The nanobody in this run covered a mostly β-strand surface of a UTRA domain-containing protein from Bradyrhizobium, along with the loops at its edges. The surface combined aromatic and aliphatic side chains with charges of both signs.

Target sequence: PPADRDRLGVKKANKVVAITCRHSADKVPFAVEDRLIDLSSVPDAATADFSREPPGSWLLHHVPWTEAEHTISAIVADDRAAEALAIAVGAPCLVIDRYTWRSARTITAVRLLYPGDSHRLVARFKGG

Starting nanobody: QVQLVESGGGLVQAGGSLRLSCTASGYALDSFTVAWYRQAPGKERELVAAITRLGSADYADSVKGRFTISRDNTKNTVSLQMDSLKPEDTAVYYCNANQLDIGKGEDEEFWGQGTQVTVSS

Co-folded model of the target and the binder:
């Protein structure tokens, strides 16, 4: 289904750009994205227009990478997450954290937060 | 307070070897990317080698094949083995630890005081 993206905040510091986005389908939020981009490794991120292209897609198109680490965990919604996702404080959430490097230099870190009762990860494997 | 401490510097003849160590006190390095930088007098500081928390390493072209970076998380230590040393390797060597902190919305970075390496002809 088509998804909308609301940019909830952009903060620039000396060495990072911090971006928060809320993702919705049919006006129902399904994810909150918190992302840091390392400006020493990716200086063009300081002037990128993330309202037209999502930060993850922009990075794939503009920045080569060599390694990534995914961490999947569960947390409970704090006040901020509850408001953004339209769920109760304390509701379970699925978290995906991803760190990305290029040749031992940090590129980006992202946290994706989903309501745990309406989202799941599915993996299928074939033997042999 | 986070403290990175370098050791292993000194005077060595060209062709010799040194092993630098970087140890953190008061916290674990296991989530950080750790790098060695060097700065010779009158020159800009340059990256020498870096190692991610996954153990992948990269090197400046000028040191490839001669230097090896490694980490031992059980000892909270990152080391730089420097072989086949040349006079142009003479510099103060600095340990750097960095990571992105999603919760605070900023990077976290620490530097050591530096250790002198002098390579004589």
């Amino acid at each position: 289904p088509p998804a909308d993206r609301d940019r909830l905040g952009v903060k620039k510091a000396n060495k990072v750009v911090a971006i928060t986005c809320r993702h919705s389908a049919d006006k129902v939020p399904f994810a909150v994205e918190d992302r840091l981009i390392d400006l020493s490794s990716v200086p063009d991120a300081a002037t990128a227009d993330f309202s037209r292209e999502p930060p993850g897609s922009w990075l794939l198109h503009h920045v080569p990478w060599t390694e990534a680490e995914h961490t999947i965990s569960a947390i409970v919604a704090d006040d901020r997450a509850a408001e953004a996702l339209a769920i109760a404080v304390g509701a379970p959430c699925l978290v995906i954290d991803r760190y990305t490097w290029r040749s031992a230099r940090t590129i980006t870190a992202v946290r994706l937060l989903y309501p745990g009762d309406s989202h799941r990860l599915v993996a299928r494997f074939k033997g042999g | 307070q986070v403290q990175l401490v370098e050791s292993g510097g000194g005077l060595v003849q060209a062709g010799g070897s040194l092993r630098l160590s970087c140890t953190a006190s008061g916290y674990a390095l296991d989530s950080f990317t750790v790098a060695w930088y060097r700065q010779a007098p009158g020159k800009e500081r340059e990256l020498v080698a870096a190692i991610t928390r996954l153990g992948s390493a990269d090197y400046a072209d000028s040191v490839k094949g001669r230097f090896t970076i490694s980490r031992d998380n059980t000892k909270n230590t990152v080391s730089l083995q420097m072989d086949s040393l040349k006079p142009e390797d003479t510099a103060v060597y600095y340990c750097n630890a960095n990571q992105l902190d999603i919760g605070k919305g900023e990077d976290e970075e620490f530097w050591g005081q530096g250790t002198q390496v002098t390579v004589s002809s």

Residues are numbered sequentially along each chain, not by an antibody scheme. All structures and binding outcomes here were predicted, not measured. Each round altered the template, meaning the best design so far, and was compared with it. In the starting model, CDR1 and CDR2 gathered around the target's W101, while CDR3 stretched from target L36 and A109 to K15.

## Round 1: T33L, A50L, T52V, L100Q

These changes, spread over all three CDRs, were predicted to diminish binding sharply. The variant could not be placed reliably on the target. Binder T33 had hydrogen-bonded to target W101, T52 had rested against W101 and A104, and A50 had only grazed A104. Binder L100 had nestled among target L36, T106, T108 and A109. Losing hydroxyls in one area and a hydrophobic side chain in another could both have hurt.

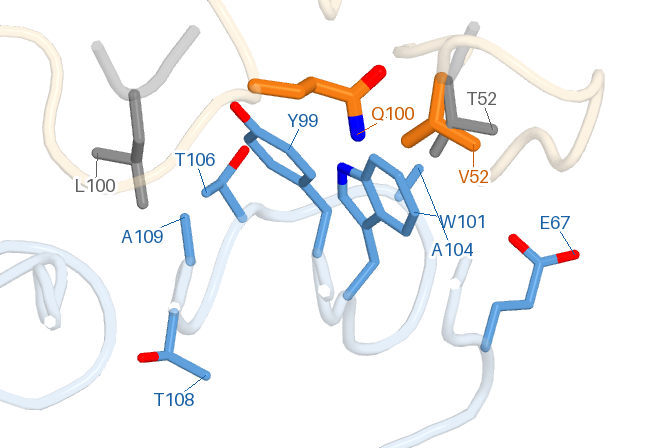
L100Q and T52V near target W101, A104 and T108, with the variant laid onto the earlier pose, old side chains in gray, new ones in orange and target residues in blue. Each close-up shows one of several predicted models, with close polar atoms joined by dashes; the description keeps to bonds found in a majority of the models.

## Round 2: L100Q, E109K

The calculation strongly disfavored this CDR3 pair. Again no dependable pose emerged. Besides putting a polar amide in the leucine's largely nonpolar site, it replaced binder E109, the salt-bridge partner of target K15, with a residue likely to repel that lysine. The starting design remained the template.

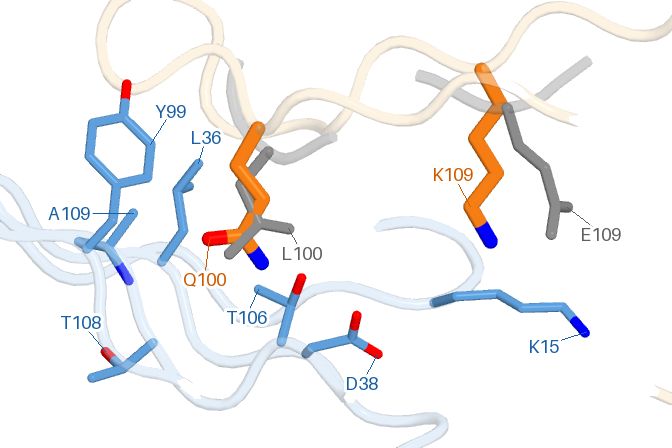
L100Q and E109K, shown with target K15, L36, T108 and A109.

## Round 3: L54Y

L54Y, in CDR2, was predicted to diminish binding. The leucine had lain against target E69 and W101. Tyrosine hydrogen-bonded to E69 but left W101, while binder L47 and A50 settled against target R105 and A104. The new bond apparently did not repay the lost nonpolar contact with the tryptophan, and the change was dropped.

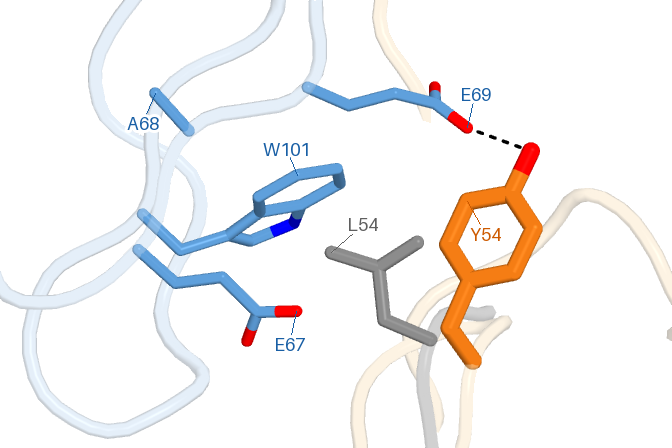
L54Y beside target E67, E69 and W101.

## Round 4: I51M, N98R

I51M in CDR2 and N98R in CDR3 were together favored by the calculation. Position 51 only brushed target A104, before and after. Binder N98 had scarcely reached target T106, whereas the longer arginine formed a salt bridge with D38, lay against K15 and hydrogen-bonded to its backbone. Those contacts probably outweighed the nearness of K15's positive charge, though neither change was tested alone. Both entered the template.

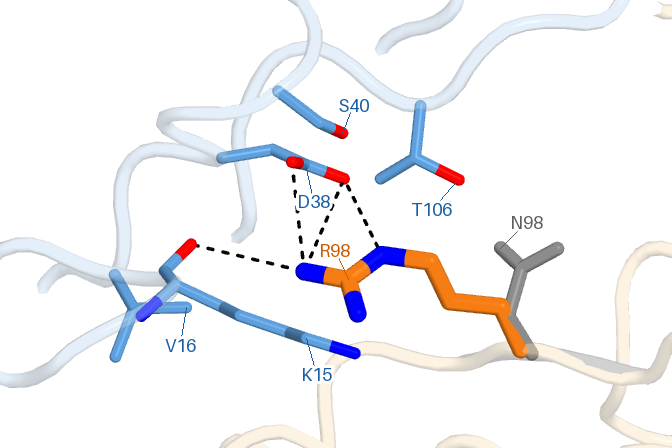
N98R among target K15, D38 and S40.

## Round 5: D101N

This CDR3 change was predicted to boost binding. The aspartate had only skimmed target L36 and Y99, and the asparagine skimmed just L36. Elsewhere, binder L47 and A50 met target R105 and A104, and binder R98 gave up its hydrogen bond and packing with K15. The contacts offered no clear explanation, although removing a charge beside a nonpolar patch may have helped. N101 was carried forward.

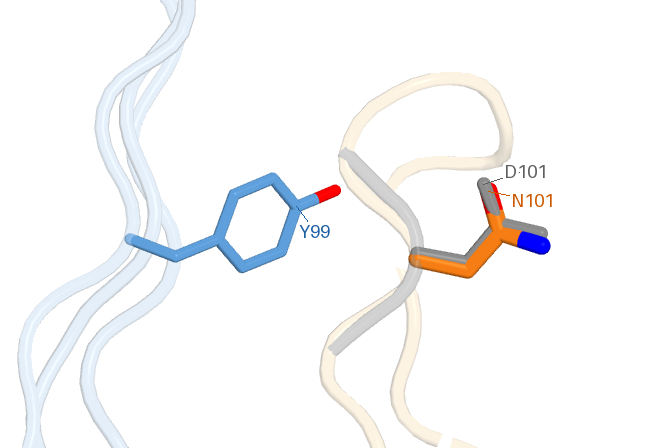
D101N near target Y99.

## Round 6: D30S, T52N, D58E, D107L

The calculation favored this set, which involved every CDR. In CDR2, N52 kept the threonine's contacts with target W101 and A104, and its amide added hydrogen bonds to E67 and the S103 backbone. E58, longer than aspartate, stayed against target S103 and reached R105 for a salt bridge. In CDR3, L107 lay on target K15 and V16 as the aspartate had. Position 30, in CDR1, had no lasting contact either way.

Binder T33 switched its hydrogen bond from target W101 to the A104 backbone, binder R98 bonded to target S40, and the backbone of binder I102 bonded to target Y99. The contacts from binder L47 and A50 lapsed. The richer polar network plausibly explained the gain, and all four changes joined the template.

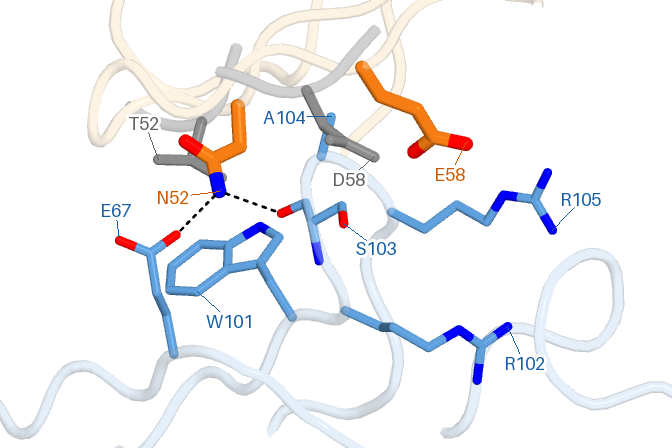
T52N and D58E facing target E67, W101, S103, A104 and R105.

## Round 7: N52L, L100G

A large drop in binding was predicted for N52L in CDR2 with L100G in CDR3. The model gave no trustworthy pose. Leucine could not supply the side-chain hydrogen bonds of binder N52, and glycine removed the side chain that had filled the space among target L36, D38, T106, T108 and A109. Either loss might have been enough, and neither change was kept.

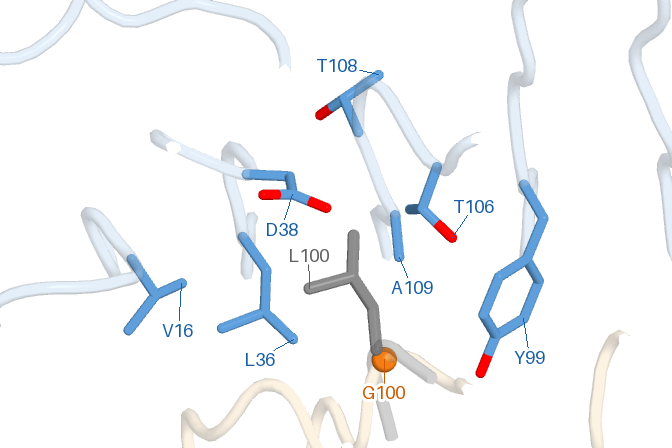
L100G at the site lined by target L36, T106, T108 and A109.

## Round 8: N52T, R98P

This pair was heavily disfavored by the calculation. Binder T52 still hydrogen-bonded to target E67 but lost W101, S103 and A104. P98 made no persistent contact, giving up the arginine's links to target D38 and S40, and its ring may also have distorted the base of CDR3. The salt bridge from binder E58 to target R105 disappeared too. The template stood.

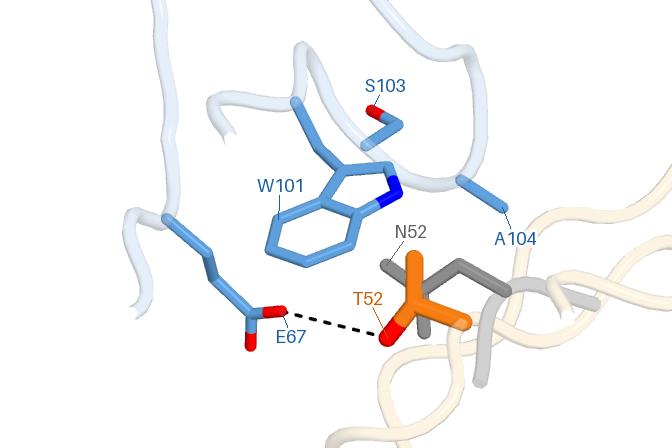
N52T next to target E67, W101, S103 and A104.

## Round 9: R53S, N101V, G103P, G105L

R53S in CDR2, combined with three CDR3 changes, was predicted to diminish binding greatly. Binder R53 had paired with target E69 and lain along Y99 and W101, but serine hardly reached even W101. V101 and P103 stayed marginal, like their predecessors, while L105 gained contact with target D34 and L36. Binder I102 lost its backbone bond to target Y99. Shortening the arginine was a likely cost, as was replacing two flexible glycines, and the set was discarded.

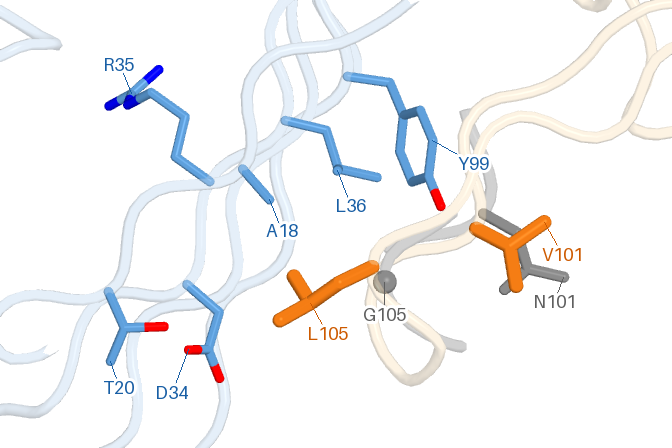
G105L and N101V near target D34, L36 and Y99.

## Round 10: N52I, R53Y, R98Y, N101W

The calculation disfavored these CDR2 and CDR3 changes by a wide margin. Binder I52 touched target W101 but lacked the asparagine's hydrogen bonds, Y53 only grazed E69 and W101, and neighboring L54 came away from the target. W101 of the binder stayed peripheral despite its size. Y98 traded the salt bridge for hydrogen bonds to target D38 and the T106 backbone, which evidently could not make up for the losses. Nothing was retained.

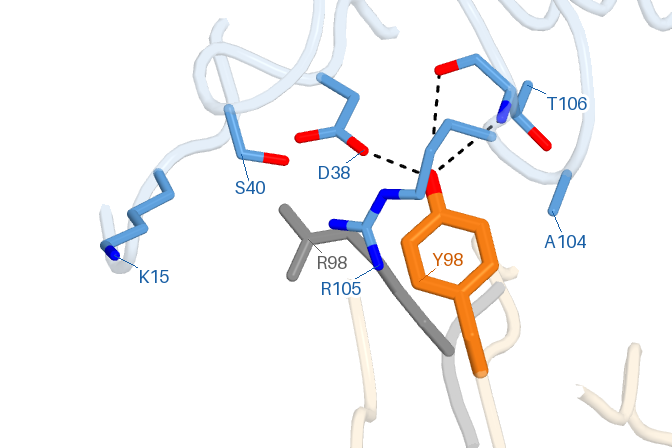
R98Y with target D38, R105 and T106.

## Round 11: N52S, S56R

These CDR2 changes left predicted binding about the same. Binder S52 kept only the contact with target A104. R56 turned the serine's hydrogen bond to target E67 into a salt bridge and leaned on S103, which binder E58 no longer touched. The gain at 56 may have offset the loss at 52. The template kept N52 and S56.

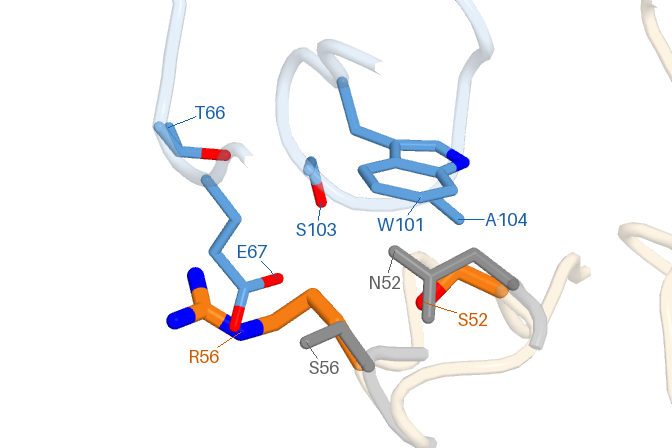
N52S and S56R around target E67, S103 and A104.

## Round 12: E58R, N101T

E58R in CDR2 with N101T in CDR3 was predicted to diminish binding substantially. Binder R58 still touched target S103 but now put a positive charge next to R105, the former salt-bridge partner. T101 remained at the fringe, and binder I102 slipped off target R35 and L36. Charge repulsion was the likeliest cause, though it was not isolated. Both changes were set aside.

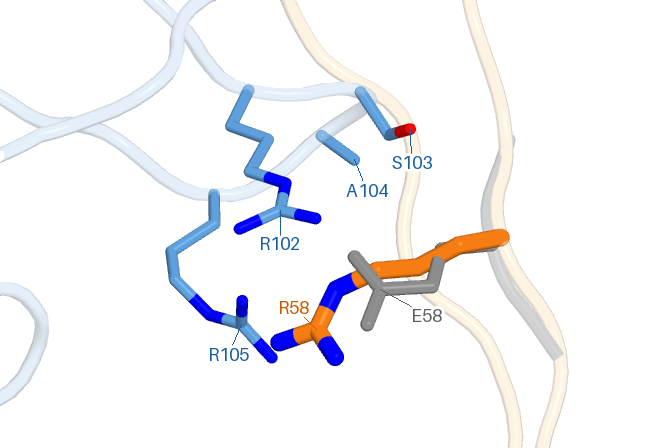
E58R beside target S103 and R105.

## Round 13: L54I, L100P

The calculation disfavored this pairing of a CDR2 and a CDR3 change. Binder I54 preserved the leucine's contacts with target E67 and W101. P100 touched target Y99 and A109 but no longer reached L36, D38, T106 or T108, and the backbone hydrogen bonds from binder positions 100 and 102 to Y99 vanished. Proline, compact and lacking a backbone NH, seemed the more costly change. The template was unaltered.

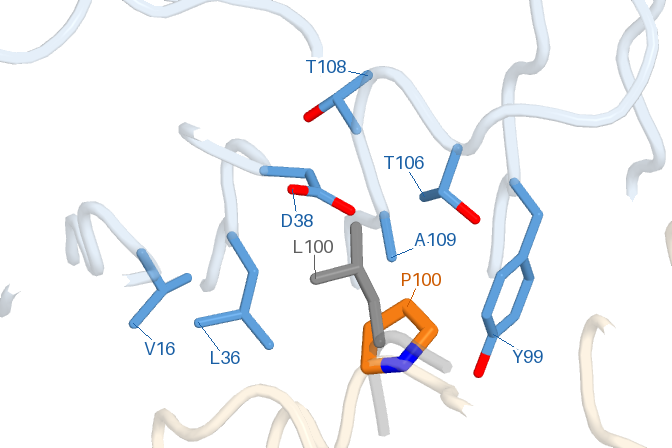
L100P among target L36, Y99, T108 and A109.

## Round 14: A28I, T33V, N52T, R98Q

Binding was predicted to diminish with this set. In CDR1, position 28 stayed clear of the target, while V33 rested on target W101 but had no hydroxyl for the A104 backbone. Binder T52 retained the asparagine's contacts except the bond to target S103. Neutral Q98 only brushed target D38 and T106, and binder I102 left R35 and L36. The missing polar links probably added up, and the variant was not adopted.

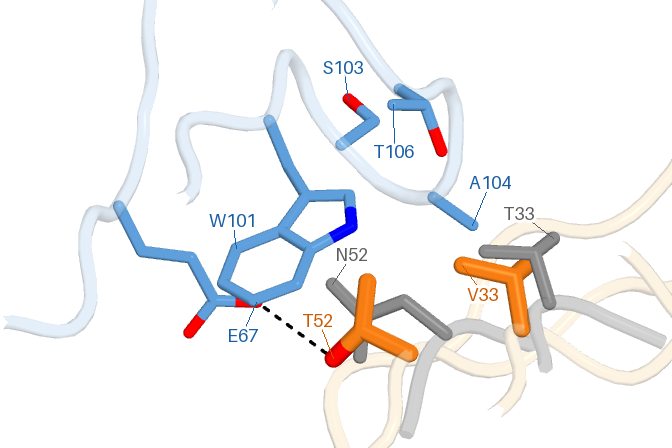
N52T and T33V near target E67, W101 and A104.

## Round 15: N52T, R53T, S56M, R98A

The calculation weighed heavily against these changes in CDR2 and CDR3. Binder T52 and M56 touched the target, but neither hydrogen-bonded to E67. T53 was too short to engage target E69 and W101 well, and A98 made no stable contact. Binder E58 also parted from target R105. So broad a loss of salt bridges and hydrogen bonds likely explained the result, and the template stayed.

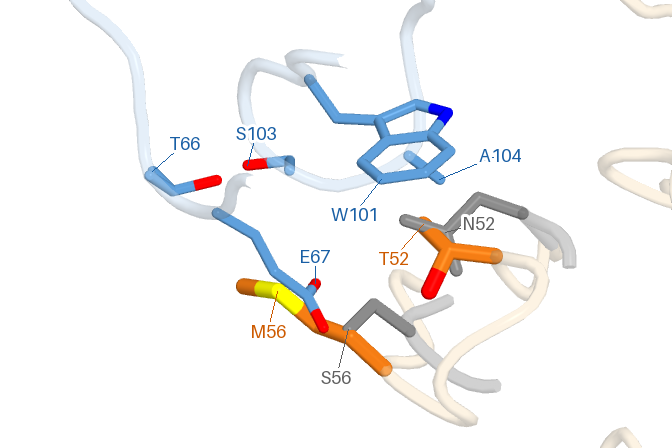
N52T and S56M opposite target E67, W101 and S103.

## Round 16: R53K

This single CDR2 change made little difference to predicted binding. Lysine kept the salt bridge with target E69 and the contact with W101, losing only Y99. A long, positively charged side chain thus seemed to matter more than arginine itself. The template retained R53.

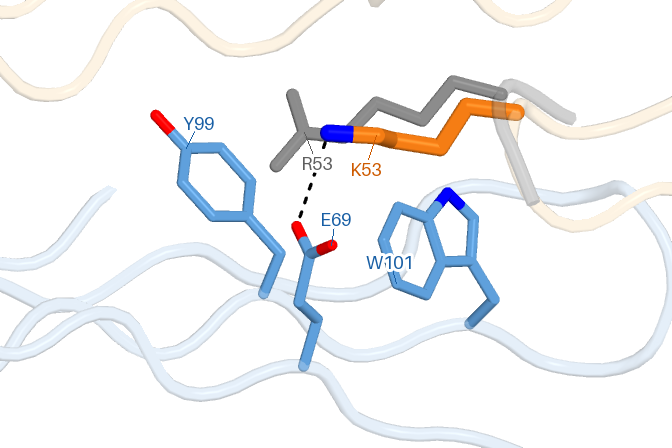
R53K with target E69, Y99 and W101.

## Round 17: G105E

G105E, in CDR3, was disfavored by the calculation. The glycine had only just reached target L36, whereas glutamate brought a negative charge close to D34. Binder I102 lost its hold on target Y99, and L107 left V16. Repulsion, reduced backbone freedom or both may have shifted the loop, and the change was not kept.

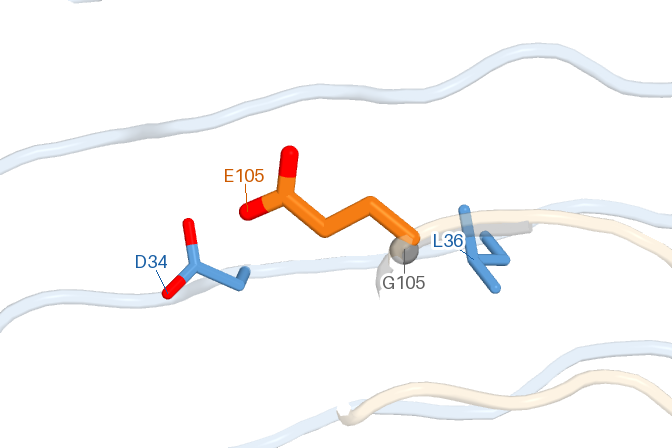
G105E near target D34 and L36.

## What the predictions favored

The best design was the template from round 6, carrying D30S, I51M, T52N, D58E, N98R, D101N and D107L. It was predicted to bind far better than the start, with a confidently modelled interface.

Final nanobody: QVQLVESGGGLVQAGGSLRLSCTASGYALSSFTVAWYRQAPGKERELVAAMNRLGSAEYADSVKGRFTISRDNTKNTVSLQMDSLKPEDTAVYYCNARQLNIGKGELEEFWGQGTQVTVSS

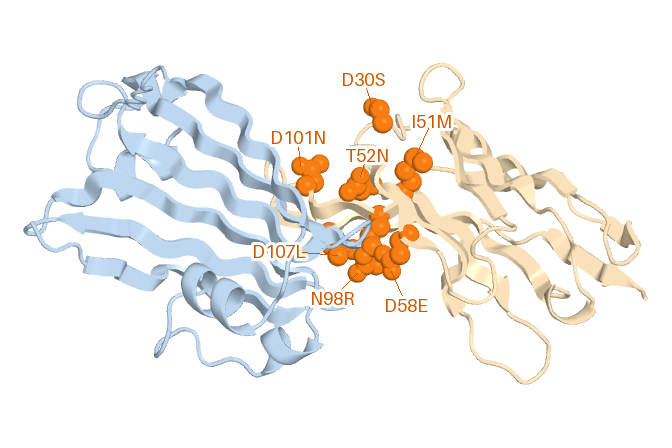
The whole final complex, with the target in pale blue, the binder in pale orange and the side chains that differ from the start as orange spheres.

The predictions favored a hydrophobic center in CDR3, with binder L100 and I102 covering the strands around target L36, Y99 and A109. Every variant that replaced L100 fared worse, although each carried other changes, and I102 was never varied.

Around target W101, they favored an aliphatic residue at binder 54, a long cation at 53 for target E69, and hydrogen-bonding side chains at 33, 52 and 56. Serine at 52 was tolerated alongside arginine at 56. Further out, the preferred design matched charges: binder R98 to target D38, E58 to R105, and E109 to K15. It also had neutral asparagine at binder 101, an improvement on aspartate.

The calculations argued against tyrosine at binder 54 and glutamate at 105, each tested alone. Less directly, they warned against positive charges at 58 or 109, short side chains at 53, nonpolar ones at 52, and proline at 98 or 100.